A phenylalanine in a loop of the target, a Ricin B lectin domain-containing protein from Rhizoctonia solani, is the most distinctive residue of the site addressed by this 63-residue minibinder. All structures and binding outcomes here are computational predictions, not measurements.

Target sequence: MSTPSSGPYRISQPNDNLLTMQDNLVGSPISILTPTGNPEEQDWHLQNEGGSITLKNLKHNLYAGVEENNEPGAPVVGVAAPFKWKLKAAEPSKFLLYVDGADEPLYLDYSLLKAFPPRTALSPQPGTPWTLQRVE

Starting binder: SMTLKEKFIAAGKEVKEEEGLEVTDEEIEKYADEFLEQLDDYGADGFSDEQLVNQFLIYLALD

That residue is target Phe116. At the start, binder Phe35, Leu39 and Tyr42 from helix 2 and Gln55 from helix 3 gather around it, while binder Gln38 hydrogen-bonds to its backbone. Nearby, target Lys114 hydrogen-bonds to the binder backbone at Tyr59, Leu60 and Leu62. Each design is made from the incumbent, the best binder so far.

## Design 1

With Tyr31Phe, predicted binding comes out about equal to that of the starting binder, which remains the incumbent. Either ring at this helix 2 position rests against target Lys114, suggesting that the hydroxyl adds little.

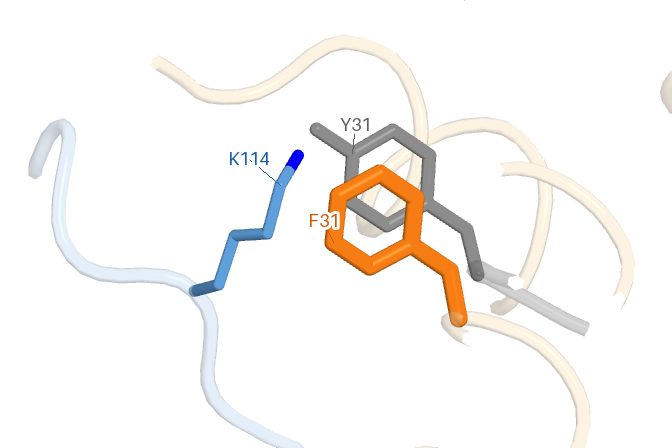
Binder Tyr31Phe beside target Lys114, with the old side chain gray, the new one orange and the target blue. Dashes in these pictures mark polar contacts in a single prediction; a bond that most other predictions lack is treated as absent in the text.

## Design 2

For Leu39Ala, Tyr42Phe, Ala44Glu and Ile58Val together, the computed binding verdict is unfavorable. Binder Phe42 keeps its place against target Phe116 and Pro117 but, lacking a hydroxyl, loses the hydrogen bond to Gln22. The binder's smaller Ala39 and Val58 retain their partners, and Glu44 in the loop makes no lasting contact. The lost bond and thinner packing may both matter.

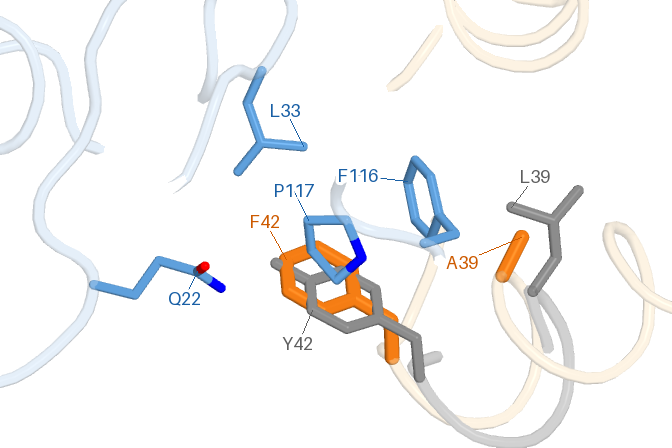
Binder Tyr42Phe and Leu39Ala with target Gln22, Leu33, Phe116 and Pro117.

## Design 3

Tyr31Phe, Gln51Glu, Tyr59Phe and Ala61Lys versus the incumbent: the predicted advantage goes to the variant, and all four edits carry forward. Both binder rings still lie against target Lys114. On helix 3, Glu51 only grazes target Thr34, where glutamine packed, and Lys61 is as marginal to target Lys114 as alanine was. These contacts do not explain the gain.

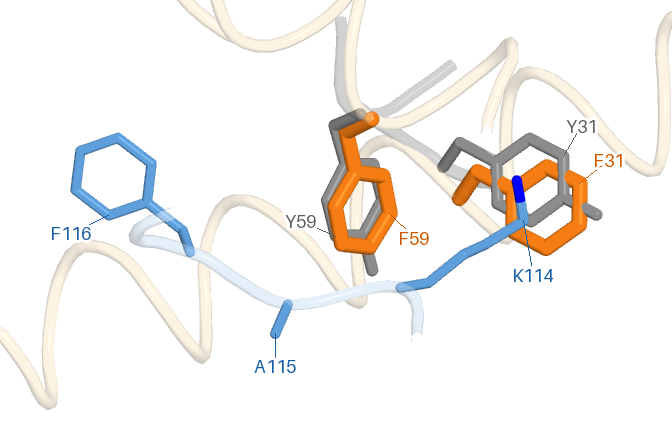
Binder Tyr59Phe and Tyr31Phe with target Lys114, Ala115 and Phe116.

## Design 4

When Phe47Ile is introduced into the incumbent, modelled binding improves, and the edit is kept. The old ring, in the binder loop between helices 2 and 3, skims target Leu33 through Thr36 and Phe116, whereas isoleucine holds no consistent contact. A smaller side chain may let the loop settle more easily, but no new interaction accounts for the result.

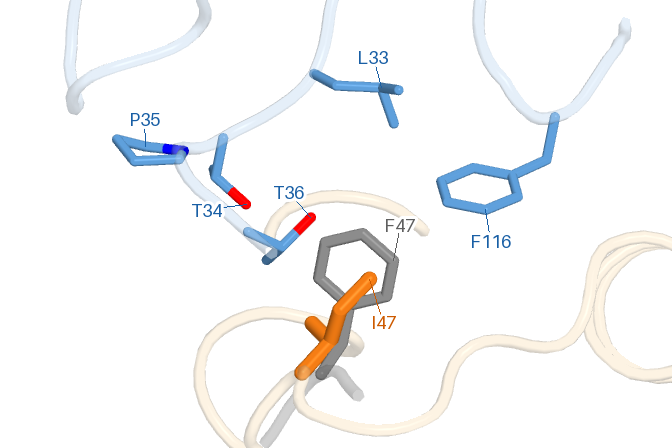
Binder Phe47Ile with target Leu33, Thr34, Pro35, Thr36 and Phe116.

## Design 5

With Gln55Phe, binding is predicted to be stronger, making this the incumbent. Glutamine on helix 3 touches target Phe116 and hydrogen-bonds to Asn17. Phenylalanine gives up that bond but spreads across target Asn17, Leu33, Thr34, Phe116 and Pro118, and covering this largely nonpolar patch probably repays the loss. Binder Ile47 also now meets target Phe116, and binder Gln38 gains a hydrogen bond to the backbone of target Lys114.

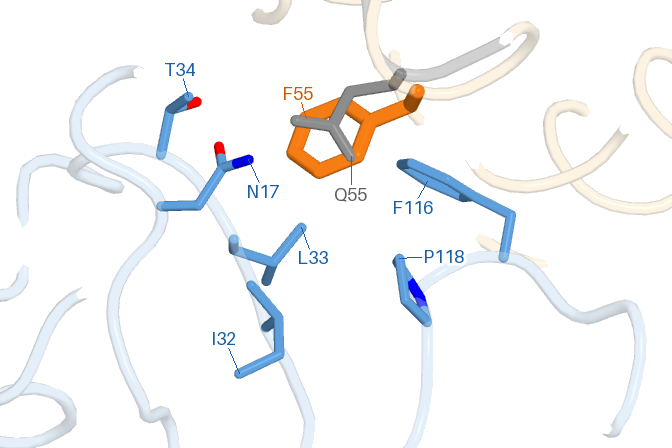
Binder Gln55Phe with target Asn17, Ile32, Leu33, Thr34, Phe116 and Pro118.

## Design 6

For Glu37Ala, the predicted binding verdict is neutral, and the incumbent stands. Neither side chain at this helix 2 position steadily engages the target, which may be why removing the charge matters so little.

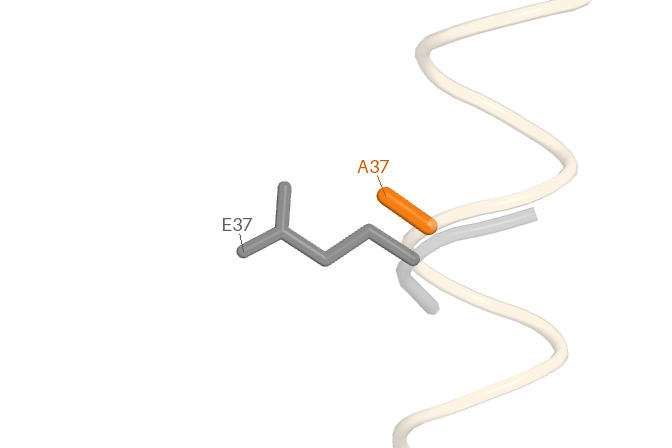
Binder Glu37Ala, with no target residue near enough to draw.

## Design 7

Leu62Tyr versus the incumbent: computed binding favors the incumbent by a wide margin. Leucine, in the loop after helix 3, nestles against target Leu112 and Lys114. Tyrosine lies against target Tyr110 and Leu112, keeping the backbone hydrogen bond to Lys114 but losing the packing there. The larger, flatter side chain may fit poorly beside the lysine.

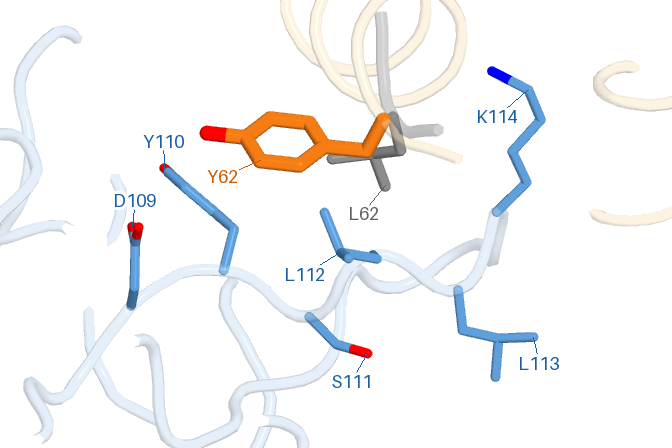
Binder Leu62Tyr with target residues Asp109 through Lys114.

## Design 8

When Leu39Ala is introduced alone, predicted binding is greatly weakened. Leucine reaches from helix 2 to target Phe116, and a methyl group would cover much less of that ring. The variant cannot be placed reliably on the target, so this explanation rests on the old contact.

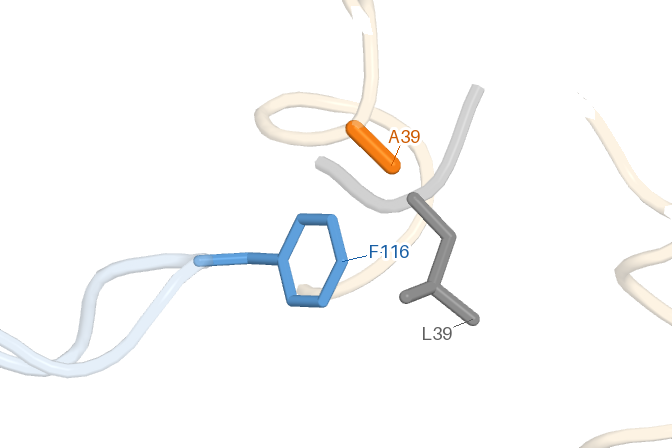
Binder Leu39Ala with target Phe116.

## Design 9

With Leu39Arg and Phe55Ala, modelled binding comes out far weaker than for the incumbent. Both original binder residues press on target Phe116, and no dependable complex emerges without them. A charge beside the target's ring and the removal of a broad nonpolar surface could each be costly, but their shares cannot be separated.

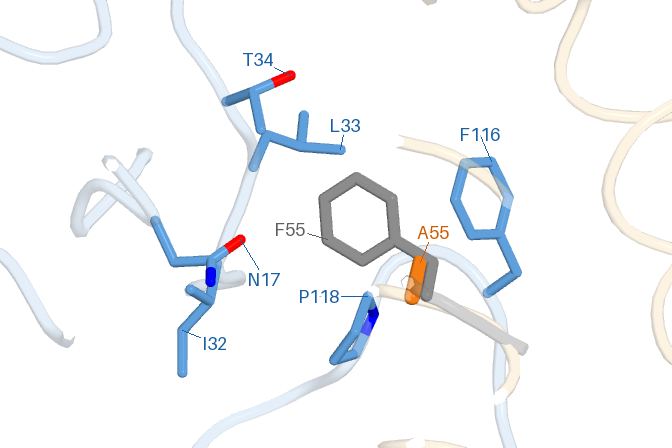
Binder Phe55Ala with target Asn17, Ile32, Leu33, Thr34, Phe116 and Pro118.

## Design 10

For Ile58Tyr, the computed binding verdict is strongly unfavorable. Isoleucine on helix 3 leans on target Tyr110, while the variant's position on the target is uncertain. A long aromatic side chain may need more room than this spot offers.

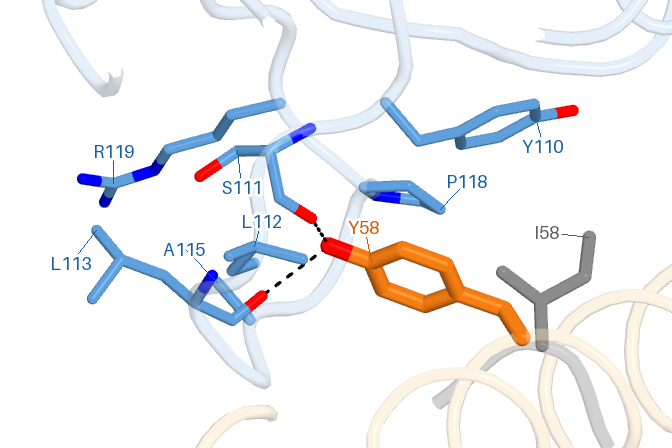
Binder Ile58Tyr with nearby target residues, including Tyr110, Leu112 and Pro118.

## Design 11

Glu51Gln, Leu52Met, Ile58Lys and Phe59Asp versus the incumbent: a large predicted advantage to the incumbent. Before these helix 3 edits, Glu51 hydrogen-bonds to target Thr34, Leu52 brushes target Phe116, Ile58 meets target Tyr110, and Phe59 covers target Lys114 and Ala115. Afterward there is no trustworthy arrangement to inspect. The charges at binder positions 58 and 59 are plausible causes, though neither is isolated.

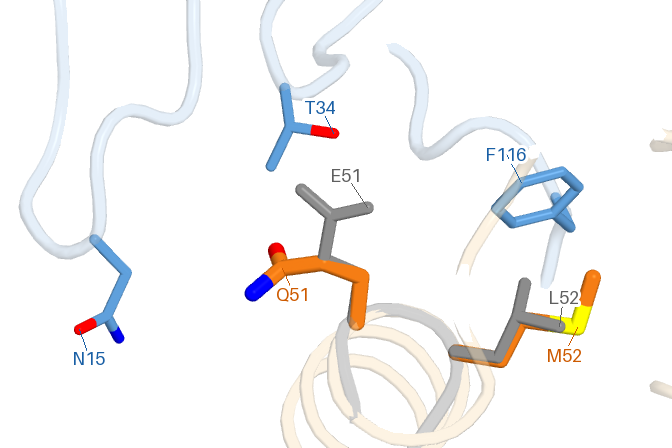
Binder Glu51Gln and Leu52Met, laid onto the incumbent's pose, with target Asn15, Thr34 and Phe116.

## Design 12

When Phe59Tyr and Leu62Glu enter the incumbent, binding is expected to weaken sharply. Binder Tyr59 preserves the old ring's contacts. Binder Glu62 still meets target Leu112 and Lys114, adding Leu113 and a hydrogen bond to the Ala115 backbone, while binder Gln38 loses its bond to the backbone of target Lys114. Added contacts need not help: stripping water from a carboxylate may cost more than they return.

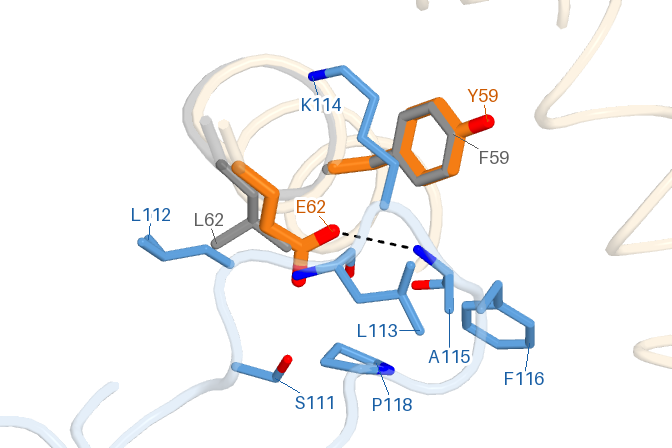
Binder Leu62Glu and Phe59Tyr with target Ser111 through Phe116 and Pro118.

## Design 13

With Ile47Leu and Leu52Arg, predicted binding comes out weaker. Leu47 in the binder loop maintains contact with target Phe116, but Arg52 on helix 3 loses leucine's light touch on that ring. Packing also lapses between binder Tyr42 and target Gln22, and between binder Phe55 and target Asn17, so the pair may unsettle neighboring side chains.

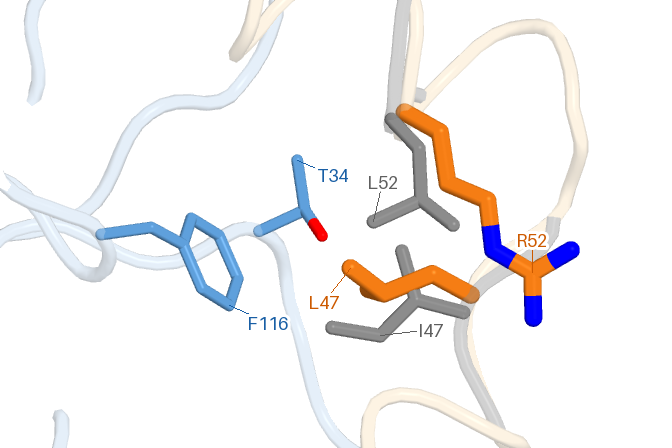
Binder Ile47Leu and Leu52Arg with target Thr34 and Phe116.

## Design 14

For Phe31Asp, Gln38Asp, Phe55Glu and Phe59Trp, the modelled binding verdict is heavily unfavorable. Binder Asp31 forms a salt bridge with target Lys114, and binder Asp38 bonds to the target backbone at Phe116 but no longer at Lys114. Binder Glu55 hydrogen-bonds to target Asn17 while leaving Leu33, Thr34 and Pro118. Binder Trp59 reaches target Phe116, yet the backbone at 59 and 60 releases target Lys114. The new interactions apparently cannot offset these losses.

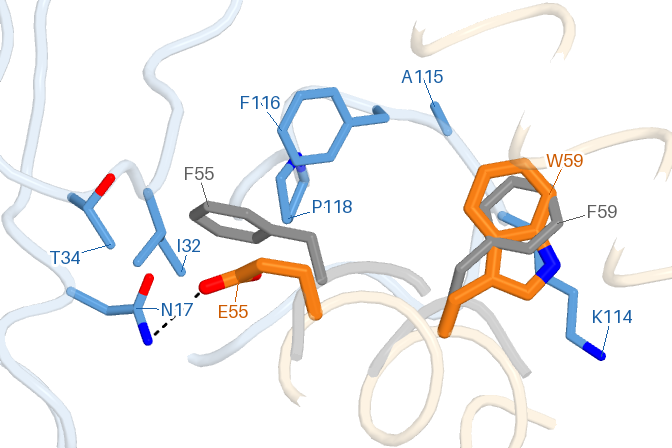
Binder Phe55Glu and Phe59Trp with target residues including Asn17, Lys114 and Phe116.

## Design 15

Glu51Gln, Phe55Glu, Ile58Val and Lys61Met versus the incumbent: the incumbent is far ahead in predicted binding. These helix 3 edits leave the binder's placement unresolved. Replacing the ring that spans target Leu33, Phe116 and Pro118 with a carboxylate is a likely burden, although the changes near target Thr34, Tyr110 and Lys114 may contribute.

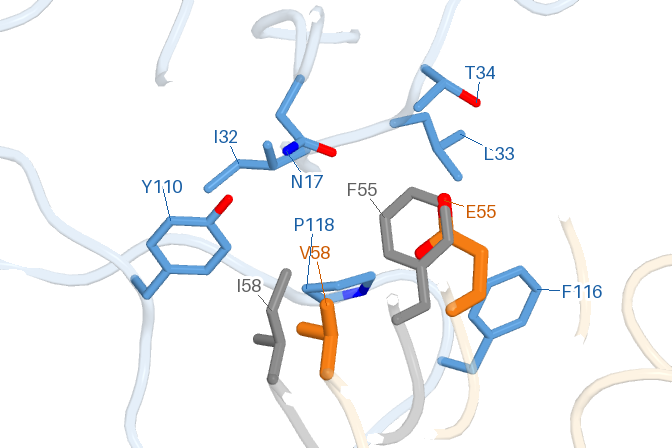
Binder Phe55Glu and Ile58Val with target residues including Leu33, Tyr110, Phe116 and Pro118.

## Design 16

When Leu57Val and Phe59Tyr are introduced, computed binding improves, and both helix 3 edits join the incumbent. Binder position 57 has no persistent target contact before or after. The restored Tyr59, like phenylalanine, lies over target Lys114 and Ala115 and bonds to Lys114 through its backbone. The contacts reveal neither the reason for the gain nor which edit supplies it.

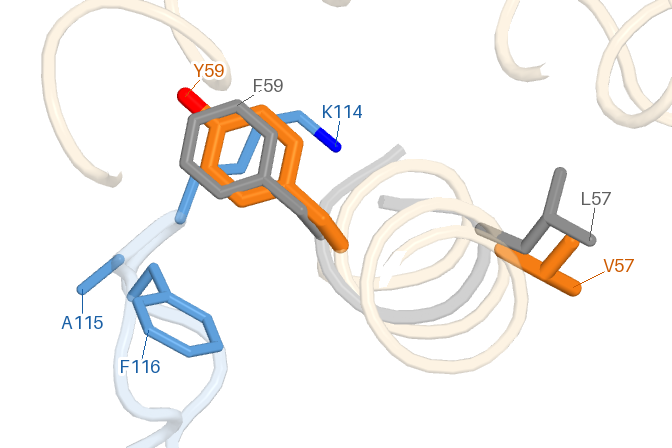
Binder Phe59Tyr and Leu57Val with target Lys114, Ala115 and Phe116.

## Design 17

With Leu39Ala in this new incumbent, predicted binding comes out weaker. Alanine still touches target Phe116 and binder Leu52 now packs there too, but binder Tyr42 loses its packing against target Gln22. The penalty is milder than in design 8, yet again suggests that leucine's bulk is useful beside the target's ring.

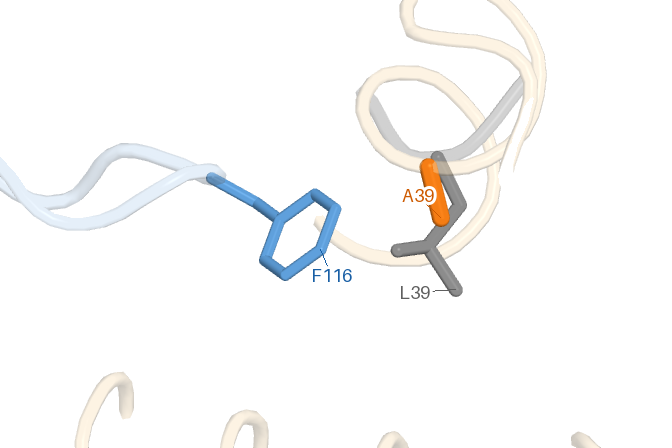
Binder Leu39Ala beside target Phe116.

## Design 18

For Glu51Ser, the computed binding verdict is unfavorable. Glutamate on helix 3 rests against target Thr34, which the shorter serine scarcely reaches. Some contacts appear elsewhere, including binder Phe55 with target Ile32, but target Lys114 loses its hydrogen bond to binder Leu60 and its packing with binder Leu62. The shorter side chain may shift how the helix sits.

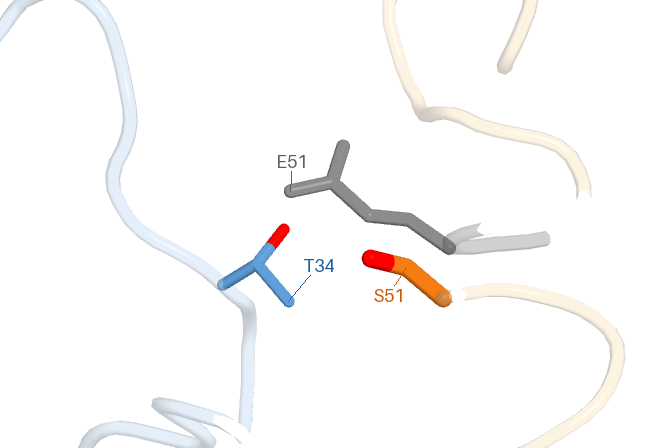
Binder Glu51Ser with target Thr34.

## The resulting binder

Design 16 is the best overall, with a confidently modelled interface and far better predicted binding than the start. It carries Tyr31Phe, Phe47Ile, Gln51Glu, Gln55Phe, Leu57Val and Ala61Lys, with position 59 back at tyrosine.

Final binder: SMTLKEKFIAAGKEVKEEEGLEVTDEEIEKFADEFLEQLDDYGADGISDEELVNFFVIYLKLD

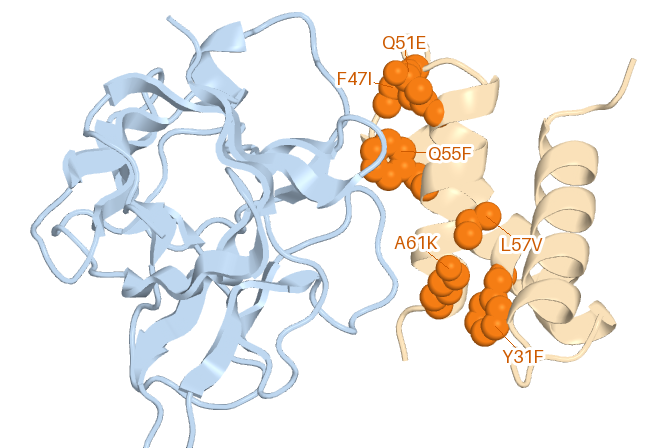
The final complex, with the target pale blue, the binder pale orange and side chains that differ from the start as orange spheres.

## What this target wants

The predictions favor a nonpolar enclosure for target Phe116, built from binder Phe35, Leu39, Tyr42, Ile47 and Phe55. Single edits support leucine at 39, isoleucine at 47 and phenylalanine at 55. Around it, binder Gln38 hydrogen-bonds to the target backbone, binder Tyr42 bonds to target Gln22, and glutamate at 51 suits target Thr34 better than serine.

At target Lys114, the predictions favor aromatic rings at binder 31 and 59, leucine at 62, and backbone hydrogen bonds from 59, 60 and 62. This fits lysine's chemistry, a hydrocarbon stem with a hydrogen-bonding tip. Binder Ile58 supplies compact packing against target Tyr110.

The predictions disfavor alanine at binder 39 and tyrosine at 58 or 62. Designs that put charge in place of nonpolar interface residues also consistently lose, even with a new salt bridge, although those edits always come in combination with others.